Interviewer: The target is the toxin component of a toxin-antitoxin system.

Target sequence: MTYRVDLAFRVEESLANLPGKGQQEIFETIAAALVRPDSWPPPGGRHGAFYWGPRSWVAFAAYLDGIEVYDMGWAG

Starting binder: SVEAAKRRTRRYIRLLKSNGFTAEDILKGPDVFQEYLDLINELLESPDYTEEKEDELLQEMLEKMREAVA

Predicted starting complex, target first:
């Protein structure tokens, strides 16, 4: 079973305003988080759950079946 | 709760931005940022929690982030 990814509305809006390179780097950062579930916070929430890329980051919440990305940044 | 955790994390991100840290600056100090988030998580689970103690940790984080970015 693969993990699901939900993007909060704010994240969808932010992605739509990025150039294609920024969109690609954010999605690569999300994909990296999905292959490392051992790095996720416990269910029920923990402050400061981030996954860091070279020029991007995502803030996410963990659920039993995947993650929700609710904030992001891109330095490009 | 998950919703409360999301609100607090976004508040801390906004605090960094309001103090002049860009997305690039945050990427330069991720270990510092994460260390203080872990300390705040421990504080939030403690019976000793006060809003003032949280604010003290956040101010210390800002000082350490400035050093990390400099």

Designer: Every structure and binding effect discussed here is predicted, not measured.

Interviewer: If we introduce p.Asn41Asp, should we expect the binder to improve?

Designer: No, expect no meaningful change. Asn41, in the binder's second helix, rests against the target's His47 and hydrogen-bonds to its backbone. The mutant cannot be placed reliably, so what aspartate does there is unclear. The starting design remains our template, the best so far.

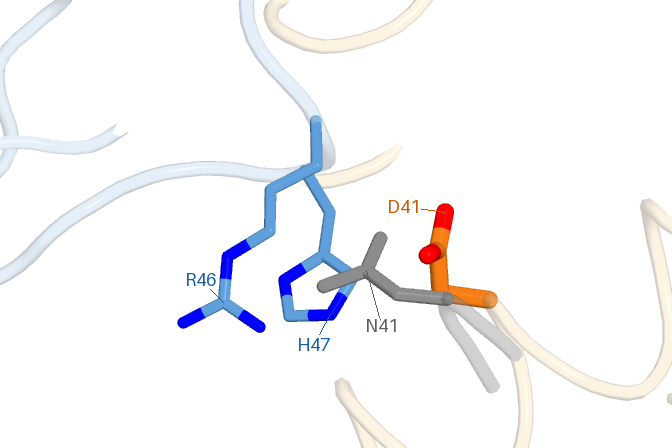
The p.Asn41Asp site, with the old side chain gray, the new one orange, and target Arg46 and His47 blue. Only one of the repeated predictions is pictured each time, with dashes for its possible hydrogen bonds; the description keeps to bonds found in a majority of the models.

Interviewer: Does the p.Ala23Asn mutant bind more tightly than the template?

Designer: Yes, it is predicted to bind far more tightly, and becomes the template. Ala23, in the second helix, only grazes target Trp57, Trp74 and Ala75. Asparagine hydrogen-bonds to Trp57 and lies against target Gly73, so its longer, polar side chain probably fills an underused spot. Binder Arg10 also gains packing against target Asp71.

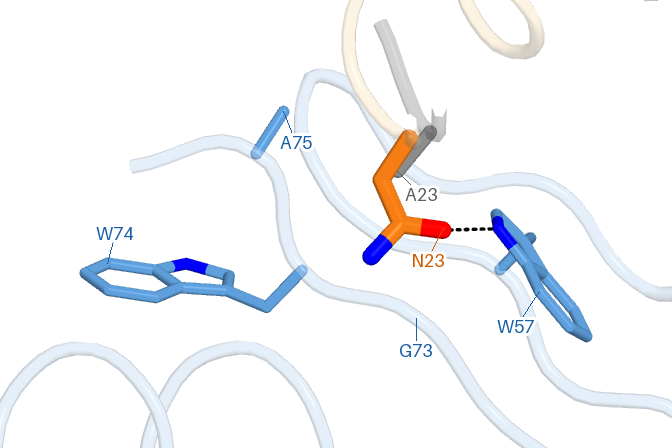
The p.Ala23Asn site with target Trp57, Gly73, Trp74 and Ala75.

Interviewer: If the binder carries p.Leu27Ala/p.Leu37Ala, does binding get stronger?

Designer: No, predicted binding weakens greatly. In the second helix, Leu27 covers target Trp52, Arg55, Ser56 and Trp57, while alanine reaches only Arg55. Position 37 loses its hold on target Gly48 and Phe50. Lost hydrophobic packing is the likely cause, though this pair cannot tell us which leucine matters more.

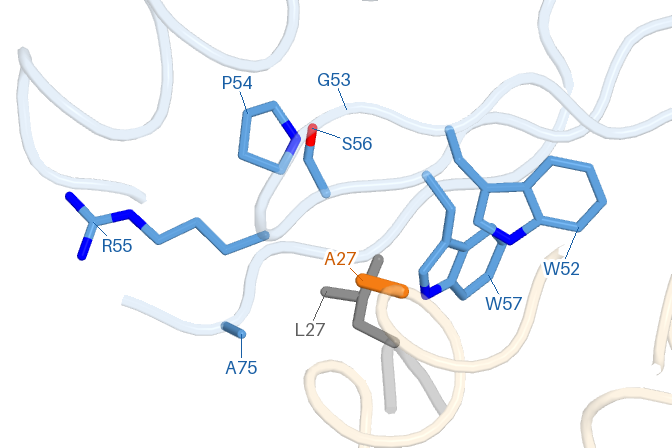
The p.Leu27Ala site with target Trp52, Arg55, Ser56 and Trp57.

Interviewer: True or false: p.Asn23Val/p.Phe33Tyr boosts affinity.

Designer: False; predicted affinity falls sharply. Valine cannot make Asn23's side-chain hydrogen bond to target Trp57, and tyrosine adds a hydroxyl where Phe33, in the second helix, meets target Phe50 and Trp52. Either could hurt, but the mutant has no dependable binding arrangement to inspect.

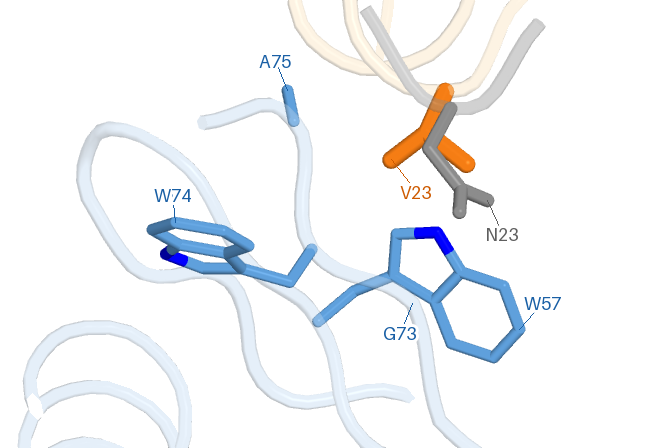
The p.Asn23Val site with target Trp57 and Gly73.

Interviewer: How do you rate p.Lys6Leu/p.Arg10Lys?

Designer: Very harmful, the predictions say. In the first helix, the binder's Lys6 and Arg10 form salt bridges with target Glu68 and Asp71, respectively, and both lean on target Tyr70. Leucine removes a charge, while lysine keeps one but offers fewer hydrogen-bonding options than arginine. The mutant's placement is uncertain, and neither mutation can be singled out.

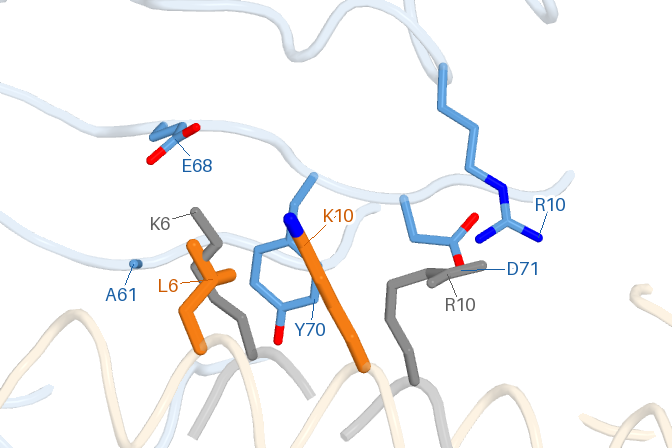
The p.Lys6Leu/p.Arg10Lys sites with target Glu68, Tyr70 and Asp71.

Interviewer: Should we expect an improvement from p.Leu37Tyr?

Designer: No, expect little change. Tyrosine keeps leucine's contacts with target Gly48 and Phe50 and adds a hydrogen bond to the Gly48 backbone. However, binder Arg10 loses its salt bridge, and binder Ile13 and Leu27 lose some aromatic packing. These effects may cancel, and the template keeps leucine.

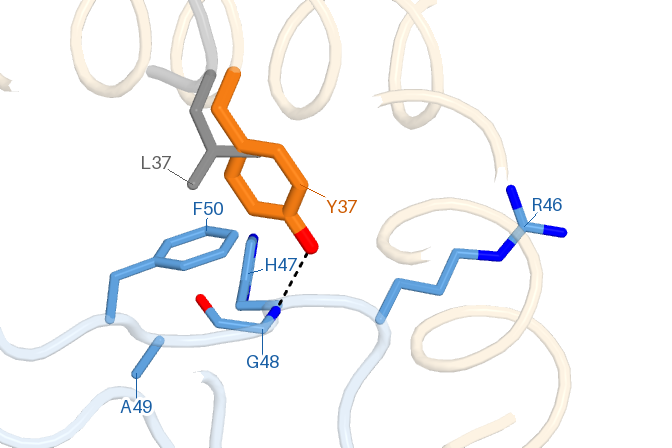
The p.Leu37Tyr site with target Gly48 and Phe50.

Interviewer: Does p.Ile13Trp/p.Glu24Val bind more tightly than the template?

Designer: No, far less tightly, as modelled. Ile13, in the first helix, nestles against target Phe50, Trp57 and Asp71, whereas Glu24, in the second, merely brushes target Ala75. Tryptophan may be too bulky for that niche, but with paired mutations and no trustworthy structure, that is conjecture.

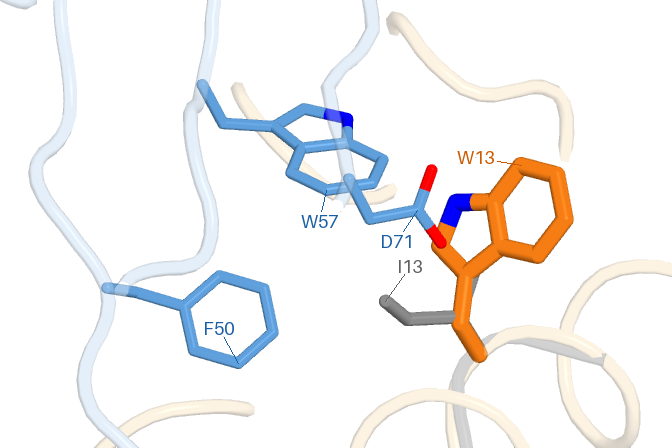
The p.Ile13Trp mutation laid onto the template's pose, with target Phe50, Trp57 and Asp71.

Interviewer: If the binder carries p.Ala5Ser, does binding get stronger?

Designer: Yes, it is expected to strengthen. Ala5, in the first helix, touches target Arg46; serine instead contacts target His47 and hydrogen-bonds to it. The hydroxyl probably helps by giving the histidine a polar partner with little added bulk. Ser5 joins the template.

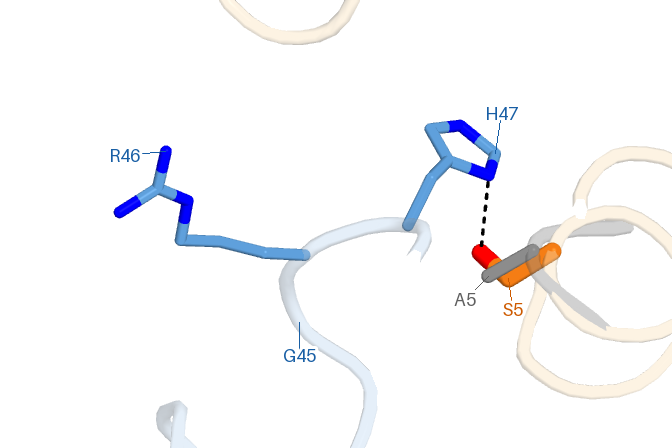
The p.Ala5Ser site with target Gly45, Arg46 and His47.

Interviewer: True or false: p.Ala4Ser/p.Pro30Arg raises affinity.

Designer: True, computed affinity goes up, and both mutations carry forward. Position 4, in the first helix, still skims target His47, and position 30, in the second, still meets target Trp52. Binder Lys6 and Ile26 gain packing against target Glu68 and Trp57, respectively, while binder Asn23 loses hydrogen bonds to target Trp57 and Trp74. These mixed shifts do not clearly explain the gain.

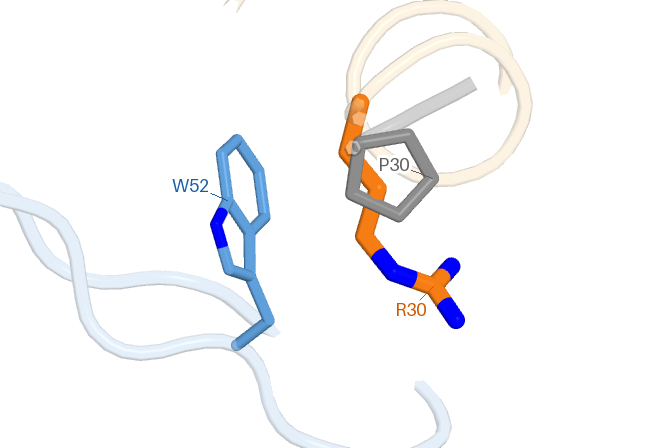
The p.Pro30Arg site with target Trp52.

Interviewer: How do you rate p.Glu24Ser?

Designer: Most likely neutral in the predictions. Both side chains lie against target Ala75, suggesting that the charge matters little there. Binder Asn23 gains a backbone hydrogen bond with target Trp57, without evident benefit. Glu24 stays.

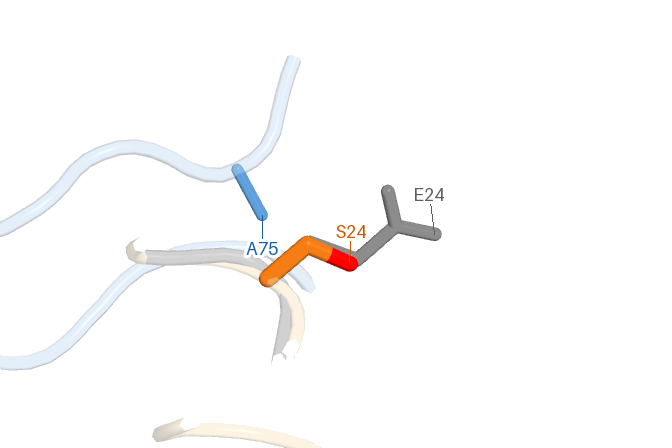
The p.Glu24Ser site with target Ala75.

Interviewer: If we introduce p.Leu37Ala alone, should the binder improve?

Designer: No, expect about the same, so the template stands. Alanine gives up target Phe50 and scarcely reaches Gly48, while binder Val2, Ser5 and Asn23 pick up contacts. This tolerance points to Leu27 as the costlier loss in the earlier alanine pair, although the template has since changed.

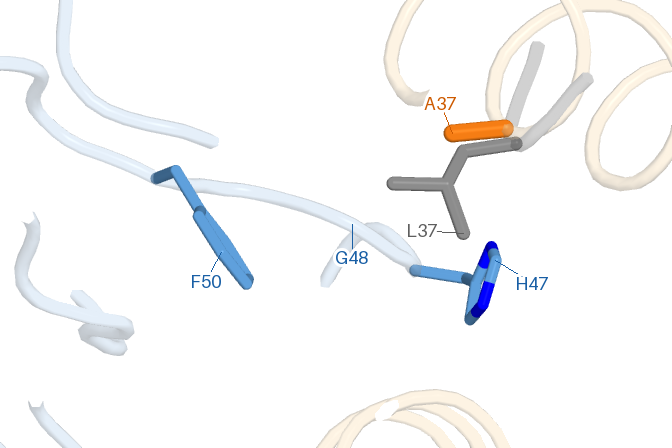
The p.Leu37Ala site with target His47, Gly48 and Phe50.

Interviewer: Does the p.Lys6Phe/p.Ile13Phe mutant bind more tightly?

Designer: No, predicted binding is much weaker, and no reliable complex emerges. Phenylalanine cannot replace Lys6's salt bridge to target Glu68, and at position 13 it may crowd target Phe50 and Trp57. Both ideas fit the earlier mutants, but neither mutation is isolated.

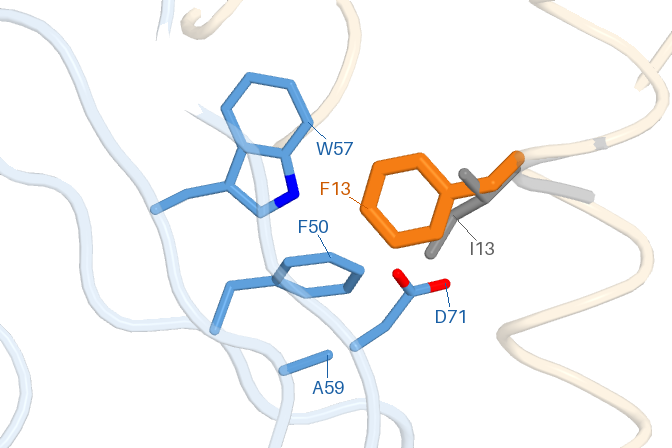
The p.Ile13Phe site with target Phe50, Trp57, Ala59 and Asp71.

Interviewer: With p.Phe33Met, does binding get stronger?

Designer: No, modelled binding stays about the same. Methionine sits against target Phe50 as phenylalanine does, so a flexible hydrophobic chain seems able to stand in for the ring. The template retains Phe33.

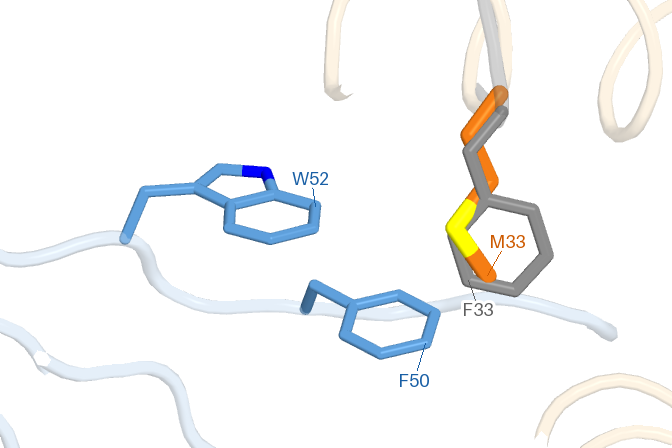
The p.Phe33Met site with target Phe50 and Trp52.

Interviewer: True or false: p.Asn41Asp boosts affinity in the current template.

Designer: False; predicted affinity stays level, and Asn41 remains. Aspartate loses the hydrogen bond to the target's His47 backbone but still touches that residue, and now Arg46 too, without a salt bridge. Binder Ser5 gains a hydrogen bond to the target's Gly45 backbone. It looks like an even trade.

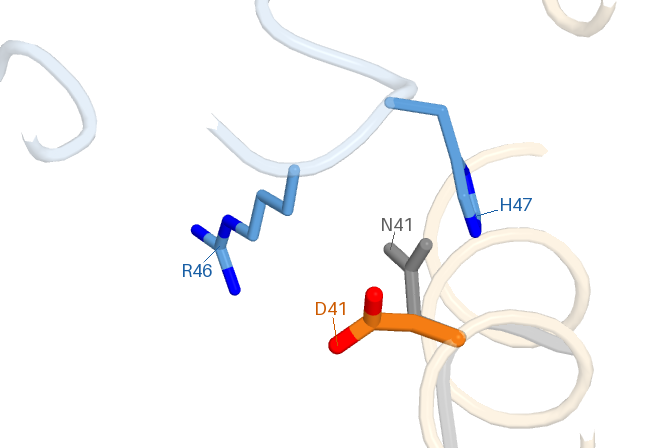
The p.Asn41Asp site with target Arg46 and His47.

Interviewer: How do you rate p.Gln34Glu?

Designer: Beneficial, according to the predictions, and it enters the template. Gln34, in the second helix, hydrogen-bonds to the target's Gly48 backbone. Glutamate instead forms a salt bridge with target Arg46, and both touches and hydrogen-bonds to target Trp52. A negative charge probably suits these hydrogen-bond donors. Binder Ser5 and Thr9 also gain hydrogen bonds to target His47 and Tyr70, respectively.

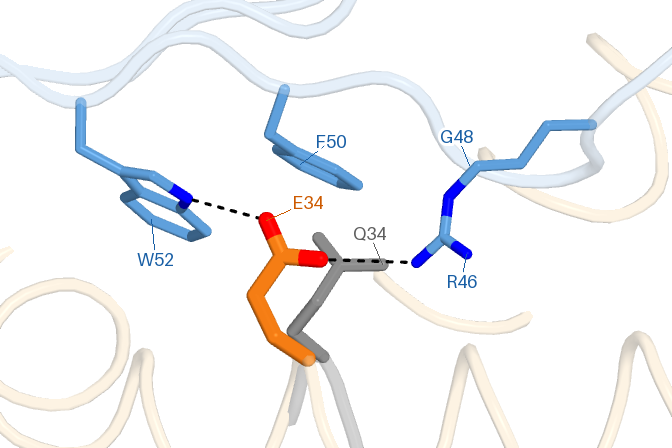
The p.Gln34Glu site with target Arg46, Gly48 and Trp52.

Interviewer: Should we expect p.Lys6Tyr/p.Arg10Glu to improve the binder?

Designer: No, expect a decline. Tyrosine keeps contact with target Ala61 and Tyr70 but forfeits the Glu68 salt bridge. Glutamate removes the binder's positive charge near the target's own Arg10, yet puts a negative one beside target Asp71. The lost bridge and the new repulsion could each contribute, as could hydrogen bonds lost from binder Ser5 and Thr9.

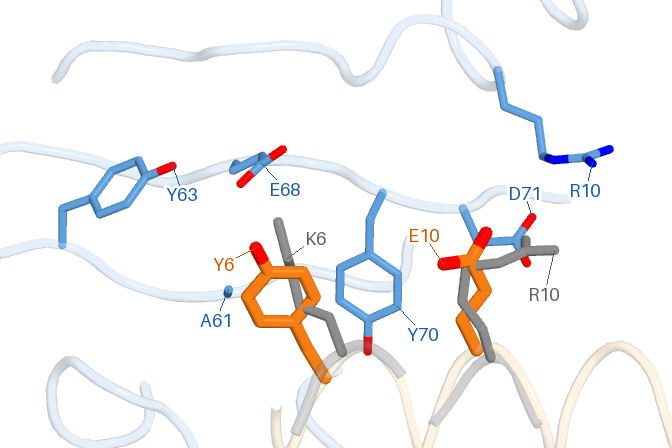
The p.Lys6Tyr/p.Arg10Glu sites with target Arg10, Glu68, Tyr70 and Asp71.

Interviewer: Does p.Val2Tyr bind more tightly than the template?

Designer: No, about as tightly, by prediction. Val2, at the start of the first helix, touches target Tyr63. Tyrosine also reaches target Ala61 and hydrogen-bonds to the backbone of target Ala62. The contacts do not explain why this brings no gain. Val2 stays.

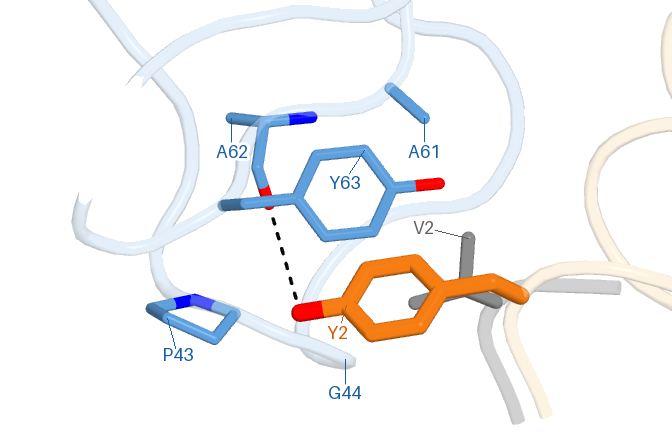
The p.Val2Tyr site with target Ala61, Ala62 and Tyr63.

Interviewer: If the binder carries p.Val2Ile/p.Arg30Phe, does binding get stronger?

Designer: No, it is predicted to weaken greatly. Isoleucine keeps target Tyr63 and adds Gly44, while phenylalanine extends from target Trp52 to Phe50 and Trp57. Yet binder Ser5 loses its hydrogen bond to target His47, and binder Lys6 and Thr9 lose some packing. The new contacts may displace the first helix, though either mutation could be responsible.

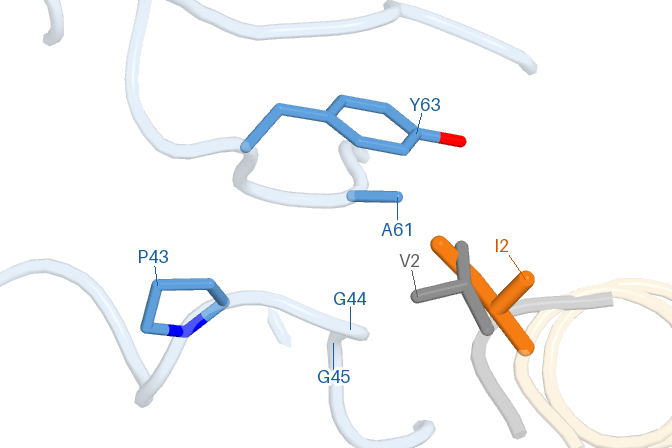
The p.Val2Ile site with target Gly44 and Tyr63.

Interviewer: Which design comes out best overall?

Designer: The template carrying p.Ala4Ser/p.Ala5Ser/p.Ala23Asn/p.Pro30Arg/p.Gln34Glu. It is predicted to bind far better than the start, with a confidently modelled interface.

Its sequence: SVESSKRRTRRYIRLLKSNGFTNEDILKGRDVFEEYLDLINELLESPDYTEEKEDELLQEMLEKMREAVA

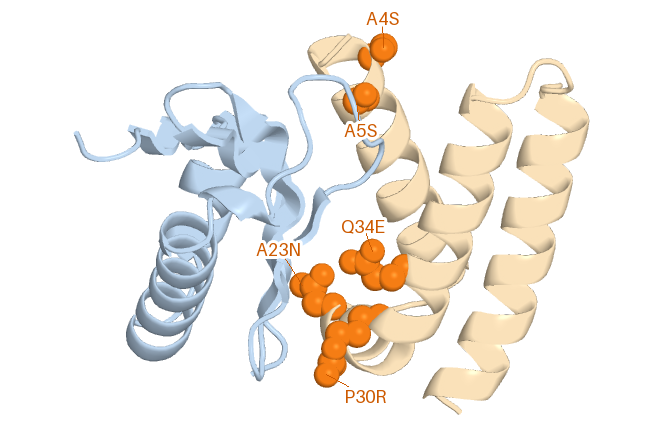
The whole final complex, with the target pale blue, the binder pale orange and side chains that differ from the start as orange spheres.

Interviewer: What does this target want from a binder?

Designer: The predictions favor hydrophobic packing around the target's Phe50, Trp52 and Trp57, supplied by binder Ile13, Ile26, Leu27 and Phe33. Position 33 accepts methionine, while nearby 37 tolerates alanine or tyrosine.

Around that core, they favor matched polar side chains: serine at 5 for target His47, lysine at 6 for target Glu68, and glutamate at 34 for target Arg46 and Trp52. Asparagine at 23 gives a large predicted gain, although its hydrogen bond does not persist. Binder Thr9 and Asp38 also make polar contacts, but are never varied.

The predictions argue against aromatics at 13, losing the charge at 6, shrinking Leu27, and the combinations p.Asn23Val/p.Phe33Tyr and p.Val2Ile/p.Arg30Phe, though all these warnings rest on paired mutations. Extra contacts alone do not ensure better predicted binding, especially when existing ones are lost in exchange.